Refining a nanobody against a PPOX class F420-dependent oxidoreductase

Our target is a PPOX class F420-dependent oxidoreductase from an Actinomycetota bacterium, with this sequence: MKHIDEPGAVAAIENARCISLTTFKKDRTAVSTPIWFNILDGKIVVTTEAEAWKTKRIANNPQVQFATCSLRGKVTGPTFHATARVLPATELPRVMAAKKRRYFTARLIQLMPSKRDQVAIEITPVR

The starting nanobody, numbered sequentially along its chain, is: EVQLVESGGGLVQPGGSLRLSCVGSGRSLDDYYLGWYRQAPGQEPEFLARILSPDVIVYADSVKGRFTISRDLAKSTVYLQMDYLKPEDTAVYYCNAISFYRSSEAWGQGTQVTVSS

Predicted starting complex, target first:
């Protein structure tokens, strides 16, 4: 596992298209999925469904891991340990705006009907 | 979560046609925005087409008028009809399923299309 303060780590994260986010079940089973992310105010943020299993796992165990990956989910860098925190609903619009700017065209986002509540999650590497 | 498998690629002469298929499994395709990309060696994937709704389909300028995306949700399949093929259409073709709600996307392993005499 690499430390976030190592040379080049921040630049590698900034240049990656996705992270592979690992969350843990109560029995400590790891579940890894690629997810879009942004860096806002120096912090890694993602959005997902409020009722997604990863959101429930984070509520139970905020300790997570991540590694940079391609859009196709191929891991491209070392694994970092981190903590995850569900942000207040007031932060969601700002994180959603960043997601729309970074990933797949504004046309896609503007035309998607949302039937599911979403949350923003902040991921903070552990020193 | 959703697995995608492309098929229908092959060798075709310039001016010819191919129909690619992409079968999804593991989850219903209803919740996904379905699309196609292609990738030539040494290049980033190029966007080709996406279904945003039954009434809104987006095409890249490079293929508009020649390629048609469609889907059959009952068969869990998305199609790309490619007409008037040119040598520059030679690439590996990938179907892609975007889950906006989960901030993620799925990709197939790709199918090779080669347009050559």
């Amino acid at each position: 596992m690499k430390h976030i303060d190592e040379p080049g780590a921040v630049a590698a994260i900034e240049n990656a298209r996705c992270i592979s986010l690992t969350t843990f079940k109560k029995d400590r089973t790891a579940v890894s999925t690629p997810i879009w992310f942004n860096i806002l105010d120096g912090k890694i943020v993602v959005t997902t469904e409020a009722e997604a299993w990863k959101t429930k796992r984070i509520a139970n165990n905020p300790q997570v891991q991540f590694a940079t990956c391609s859009l196709r989910g191929k891991v491209t860098g070392p694994t970092f340990h981190a903590t995850a925190r569900v942000l207040p609903a007031t932060e969601l619009p700002r994180v959603m705006a960043a997601k729309k700017r970074r990933y797949f065209t504004a046309r896609l986002i503007q035309l998607m009907p949302s039937k599911r509540d979403q949350v923003a999650i902040e991921i903070t590497p552990v020193r | 979560e959703v697995q995608l498998v492309e098929s229908g690629g092959g060798l075709v002469q310039p001016g010819g046609s191919l129909r690619l298929s992409c079968v999804g499994s593991g989850r219903s395709l209803d919740d996904y925005y379905l699309g196609w990309y292609r990738q030539a060696p040494g290049q980033e994937p190029e966007f080709l087409a996406r279904i945003l709704s039954p009434d809104v389909i987006v095409y890249a300028d490079s293929v508009k008028g020649r390629f048609t995306i469609s889907r059959d949700l009952a068969k869990s399949t998305v199609y790309l009809q490619m007409d008037y093929l040119k040598p520059e259409d030679t690439a590996v073709y990938y179907c892609n399923a975007i889950s906006f709600y989960r901030s993620s996307e799925a990709w197939g392993q790709g199918t090779q299309v080669t347009v050559s005499s």

Whatever I say about binding comes from computed structures and outcomes, and none of it is a laboratory measurement.

The first mutant, Y33F/F100L/S103Y, underperforms the starting design in silico by a wide margin. In that parent, Y33 of CDR1 rests against target M112, and F100 of CDR3 against target M96 and K99. The binder's S103, also in CDR3, pairs its backbone with that of target W36 and hydrogen bonds to target T47 and K99. The mutant cannot be placed reliably on the target, and with three replacements at once we cannot assign the blame.

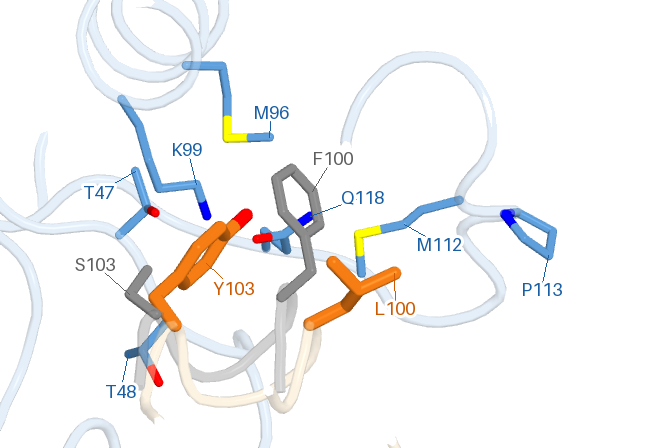
S103Y and F100L are laid onto the parent's pose near target T47, M96, K99 and M112, with old side chains in gray, new ones in orange and target residues in blue. In every panel, a dashed line is a polar contact in that particular model; the discussion ignores those that don't recur across predictions.

Next is E105W, which also underperforms heavily. The parent's glutamate, in CDR3, lies against target W36 and hydrogen bonds to it, whereas the tryptophan version has no dependable predicted pose. A carboxylate can accept a hydrogen bond from an indole NH, and a second bulky ring is probably a poor substitute.

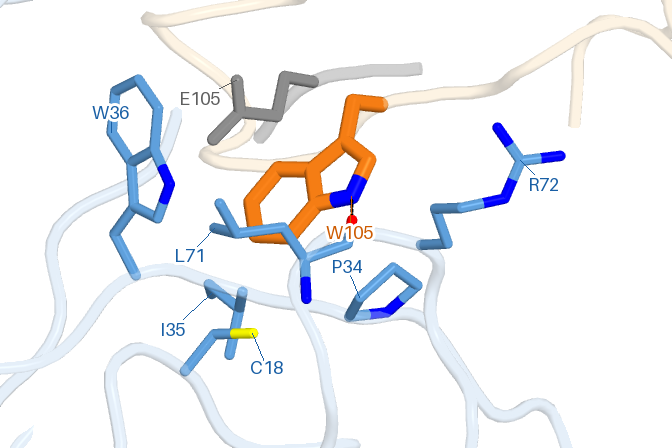
E105W is shown with target P34, W36, L71 and R72.

F100V/Y101I/S103G falls far below the parent. The newly varied position is the binder's Y101, which makes a backbone hydrogen bond with target E49 and leans on target E49 and S114. The mutant gives up two aromatic rings and the serine hydroxyl, and glycine may loosen the loop. Any of these could matter, and the modelled complex is too uncertain to say which.

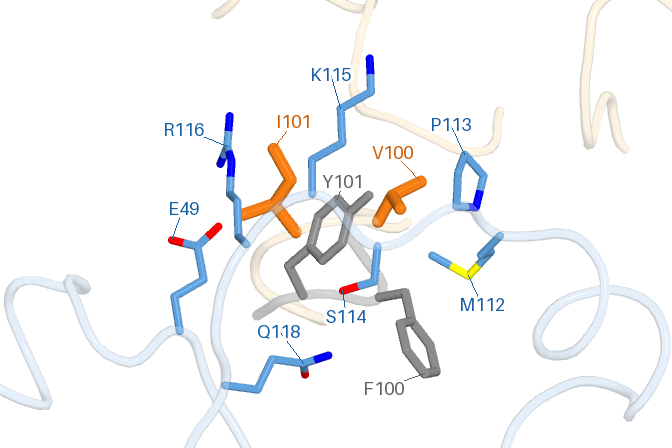
F100V and Y101I are superimposed on the parent's pose beside target E49, M112, S114 and R116.

F100Y on its own underperforms, though less severely. Tyrosine adds only a hydroxyl to the ring that touches target M96 and K99, yet the prediction no longer settles on a pose. Perhaps a polar tip is hard to accommodate beside methionine and the hydrocarbon stem of lysine.

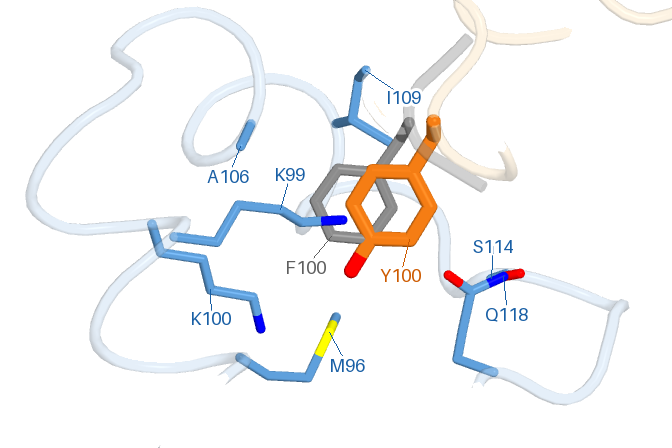
F100Y appears among target M96, K99, K100 and I109.

With S103V/S104D, the design underperforms badly and has no trustworthy placement. Valine cannot make the serine's side-chain hydrogen bonds to target T47 and K99. Aspartate, meanwhile, puts a charge where the binder's S104 only grazes target P34 and W36. Either replacement could be responsible.

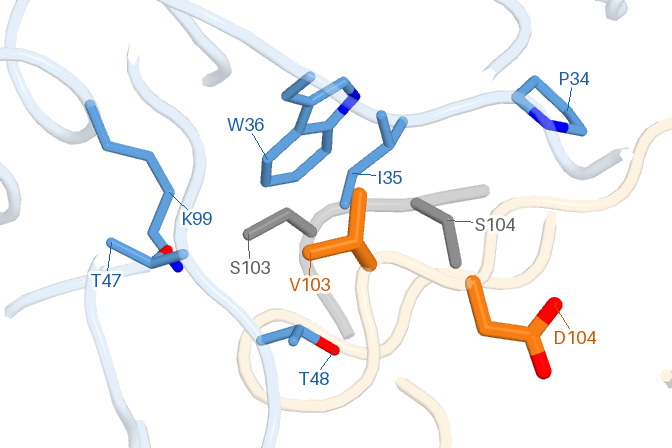
S103V and S104D are laid onto the parent's pose near target P34, W36, T47 and K99.

Y101E/R102K/S103P likewise underperforms by a long way, leaving the pose unresolved. The parent's R102 forms a salt bridge with target E49, which lysine could in principle preserve. But glutamate at binder position 101 would bring a negative charge up to that same acid, and proline at 103 has neither a hydroxyl nor a backbone NH to offer. Both are plausible liabilities.

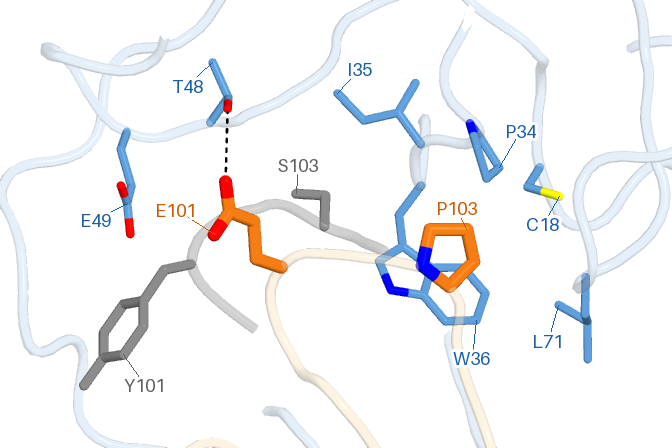
Y101E and S103P are shown with target I35, W36, T48 and E49.

Y101W outperforms the parent in silico. Where tyrosine meets target E49 and S114, tryptophan reaches target M96, L111, S114 and Q118, and the binder's neighbouring F100 picks up target K100. The broader ring seems to cover more surface, although the backbone bond to target E49 drops out of this model. This mutant becomes the parent.

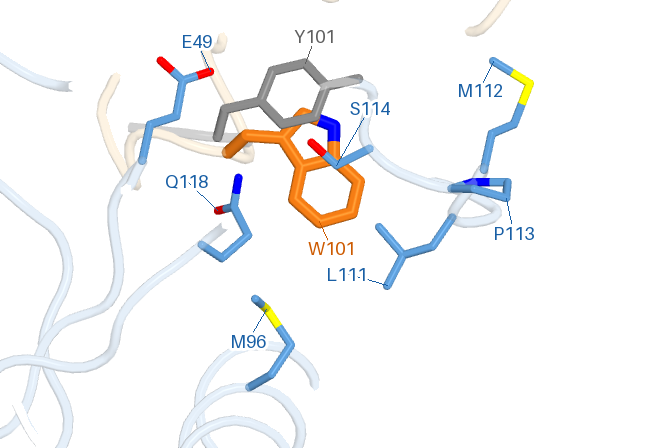
Y101W is drawn with target E49, M96, L111, S114 and Q118.

On that background, S103T underperforms sharply. Here we see the serine replaced alone. Threonine retains a hydroxyl that might bond to target T47 and K99, but no reliable complex emerges. I infer that the extra methyl either crowds the site beside target I35 and W36 or turns the hydroxyl away from its partners.

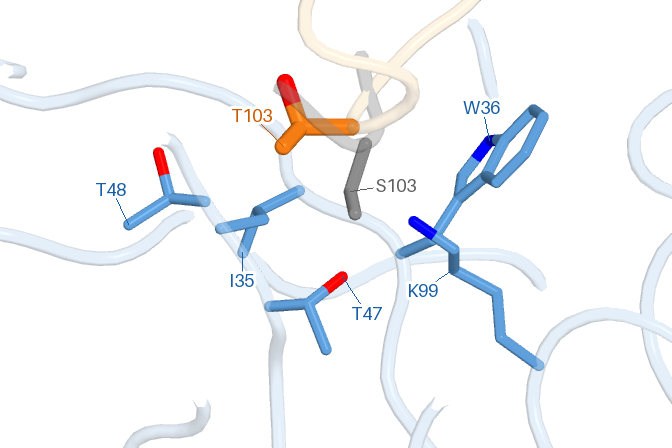
S103T is shown among target I35, W36, T47 and K99.

D31E/R50N outperforms the parent, and both replacements carry forward. The binder's D31, in CDR1, has no lasting contact, while the longer glutamate reaches a salt bridge with target R116 despite approaching the like charge of target E49. Binder position 50, in CDR2, makes no consistent contact before or after. Elsewhere, the binder's L52 gains target M112, and its Y94 and W107 stop packing against target R72. The salt bridge is an attractive explanation, but the two replacements are not tested apart.

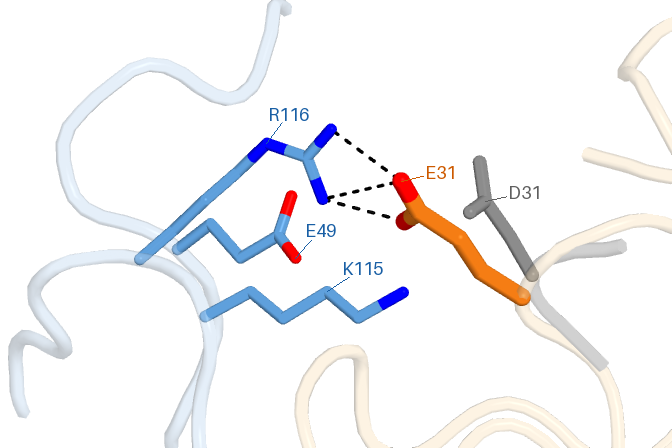
D31E appears beside target E49, K115 and R116.

Now take Y33A, which outperforms in silico and becomes the parent in turn. The tyrosine by now lies against target L108 and I109, and alanine touches target L111 instead. Other contacts rearrange: the binder's Y37 hydrogen bonds to target R107, its L4 backbone bonds to target R72, and its E31 meets target P113, while its W101 loses contacts with target M112 and S114. Removing the ring may let the nanobody settle more comfortably against this helix.

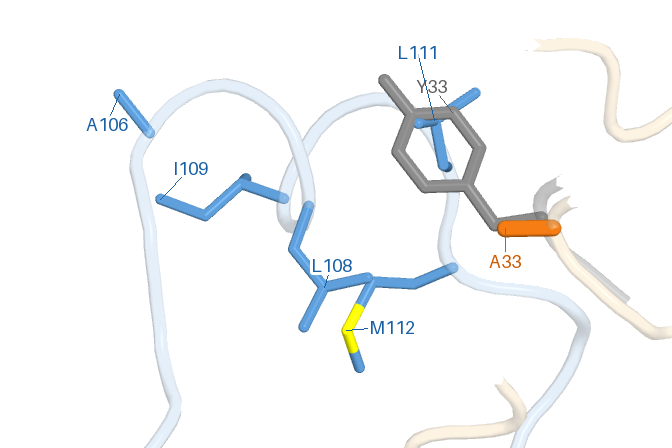
Y33A is shown with target L108, I109, L111 and M112.

I98T underperforms this parent. The isoleucine, in CDR3, spans target W36 and L108, but threonine keeps only the tryptophan contact. The binder's new L4 and E31 contacts also disappear. In this pose, a smaller and more polar side chain appears to bridge the two hydrophobic residues less well.

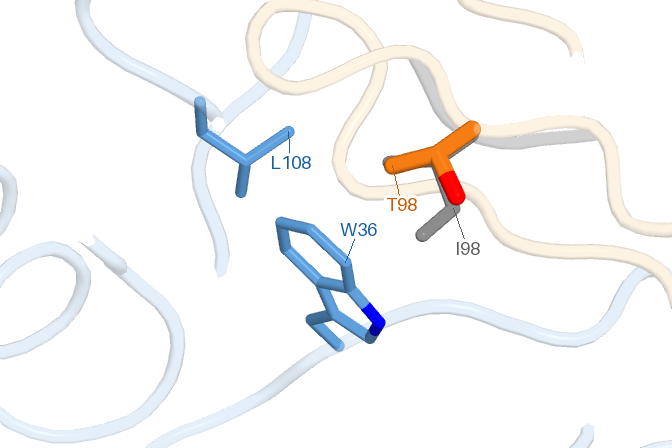
I98T is drawn with target W36 and L108.

F100L also underperforms in silico. The parent's phenylalanine is surrounded by target W36, M96, K99, K100, F104 and M112. Leucine keeps target W36, M112 and the backbone bond to K99, but trades the remaining packing for target T105, L108 and I109 as the nanobody shifts. Taken with F100Y, this suggests a preference for a side chain that is both aromatic and wholly nonpolar.

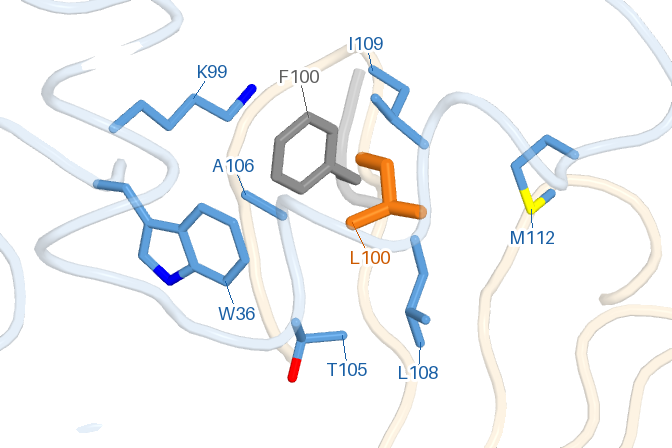
F100L appears among target W36, K99, T105, L108, I109 and M112.

I98T/R102L underperforms by a large margin. Threonine again loses target L108, and leucine still touches target E49 but cannot form the arginine's salt bridge. Since the drop is steeper than for I98T alone, losing that charge pair probably adds a cost in this setting.

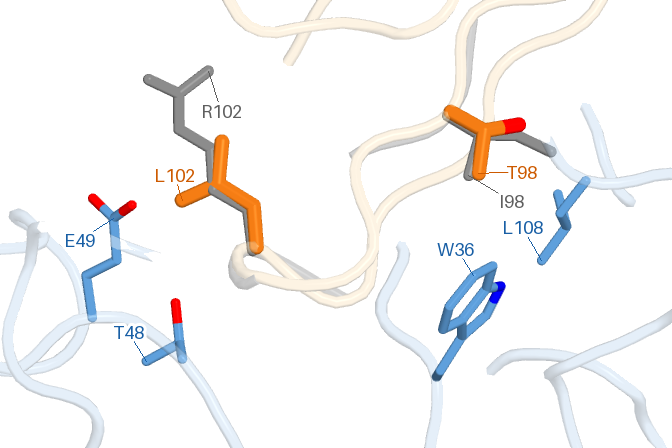
R102L and I98T are shown with target W36, T48, E49 and L108.

R102H/S103W ends up far behind the parent as well. Histidine exchanges the salt bridge for hydrogen bonds to target T48 and K54. Tryptophan keeps the backbone pairing with target W36, reaches target M96, A106 and I109, and bonds to target Q118. However, the serine's hydrogen bonds to target T47 and K99 vanish, as does the bridge from binder E31 to target R116. A side chain can touch more of the target without the design's predicted binding improving.

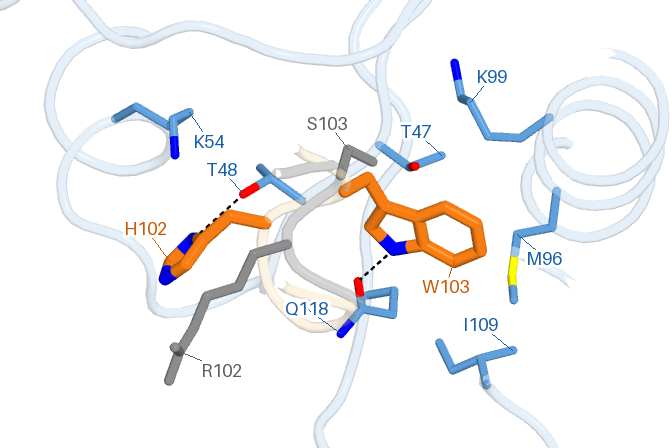
S103W and R102H are drawn with target T47, T48, K54, M96, K99 and Q118.

I98T/S99H/R102L outperforms the parent in silico, and all three replacements carry forward. The binder's T98 now meets target W36 and T105, and its L102 only brushes the area around target E49. Its H99 just skims target I109, where serine had no regular contact. The nanobody repositions, bringing its framework F47 onto target F104 and L108 and its Y37 into a hydrogen bond with target T105. Notice that S99H is all that separates this mutant from I98T/R102L, so histidine makes the difference in this background. Its own faint contact does not explain that, and it may act by favoring the new pose.

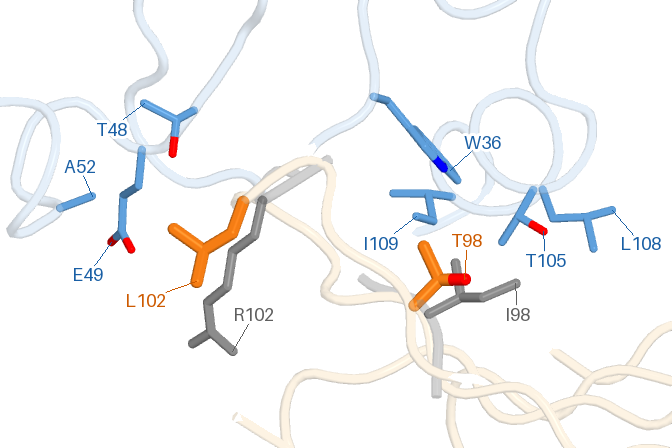
R102L and I98T appear with target W36, E49, A52, T105 and I109.

E105S underperforms the new parent drastically. The glutamate here makes a salt bridge with target R17, in addition to its packing and hydrogen bond with target W36. With the short, neutral serine, no convincing pose is found. Since a larger and a smaller replacement both fare poorly, the carboxylate and its reach are likely to be what matter.

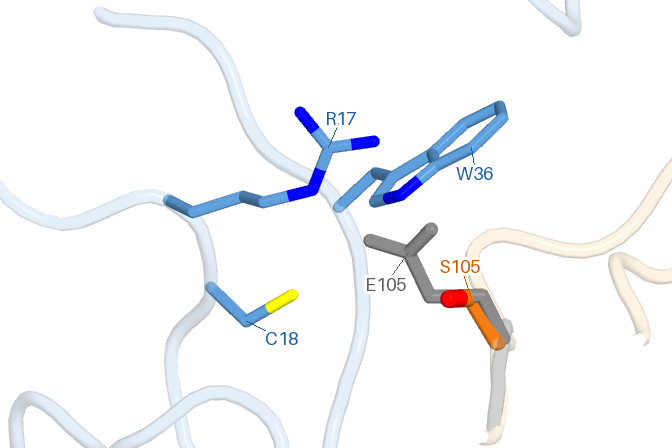
E105S is laid onto the parent's pose beside target R17, C18 and W36.

N50V/T98Q underperforms in silico. The binder's N50 now rests against target L108, which valine hardly reaches. Glutamine keeps the threonine's contacts and adds a hydrogen bond to target T105, but the binder's Y37 loses its own bond to that residue. Binder F47 also lets go of target L108, and binder V56 of target L111. The gain seems to be outweighed by looser contact along the helix, though we cannot pin that on either replacement.

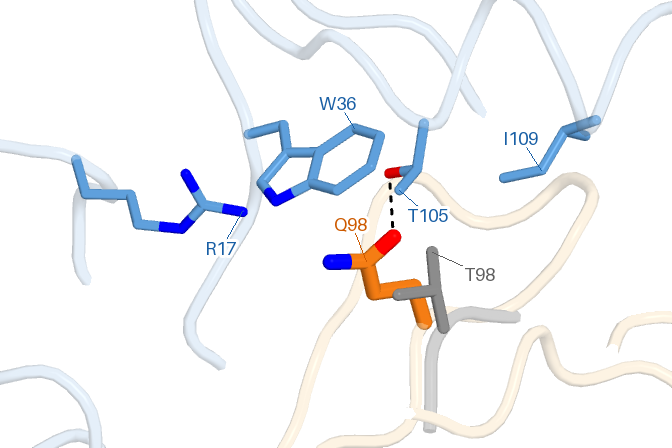
T98Q is shown with target R17, W36, T105 and I109.

The best design overall therefore carries D31E/Y33A/R50N/I98T/S99H/Y101W/R102L. It far outperforms the start in silico, and its interface is predicted with confidence. Here is its sequence: EVQLVESGGGLVQPGGSLRLSCVGSGRSLDEYALGWYRQAPGQEPEFLANILSPDVIVYADSVKGRFTISRDLAKSTVYLQMDYLKPEDTAVYYCNATHFWLSSEAWGQGTQVTVSS

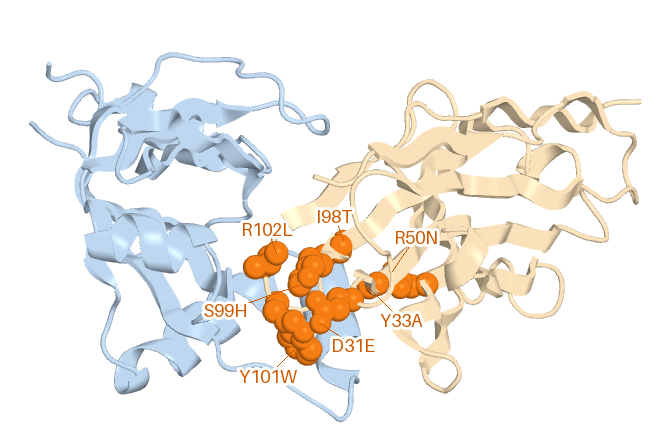
The whole final complex has the target in pale blue, the binder in pale orange and the side chains that differ from the start as orange spheres.

So what does this target want from a binder? The predictions favor a CDR3 anchored by two polar residues: a small, unbranched serine at 103, bonded to target W36, T47 and K99, and a glutamate at 105, facing target W36 and R17. Next to them they favor rings, with phenylalanine at 100 finishing against target I109 and M112. Tryptophan at 101 ends up along target S114, K115 and R116, its backbone paired with target E49.

Along the largely hydrophobic target stretch from F104 to M112, the predictions favor a small residue at binder position 33 and nonpolar cover from the binder's F47, L52, V56 and V58, supported by its Y37 and N50. The binder's E31, paired with target R116, is favored together with N50. Its T98 and L102 are favored only in company with H99, so those three are best treated as a set.

The predictions argue against replacing the binder's S103, even with threonine, against removing its acid at 105, and against exchanging F100 for tyrosine or leucine. They also discourage chasing one new contact at the expense of the surrounding interface.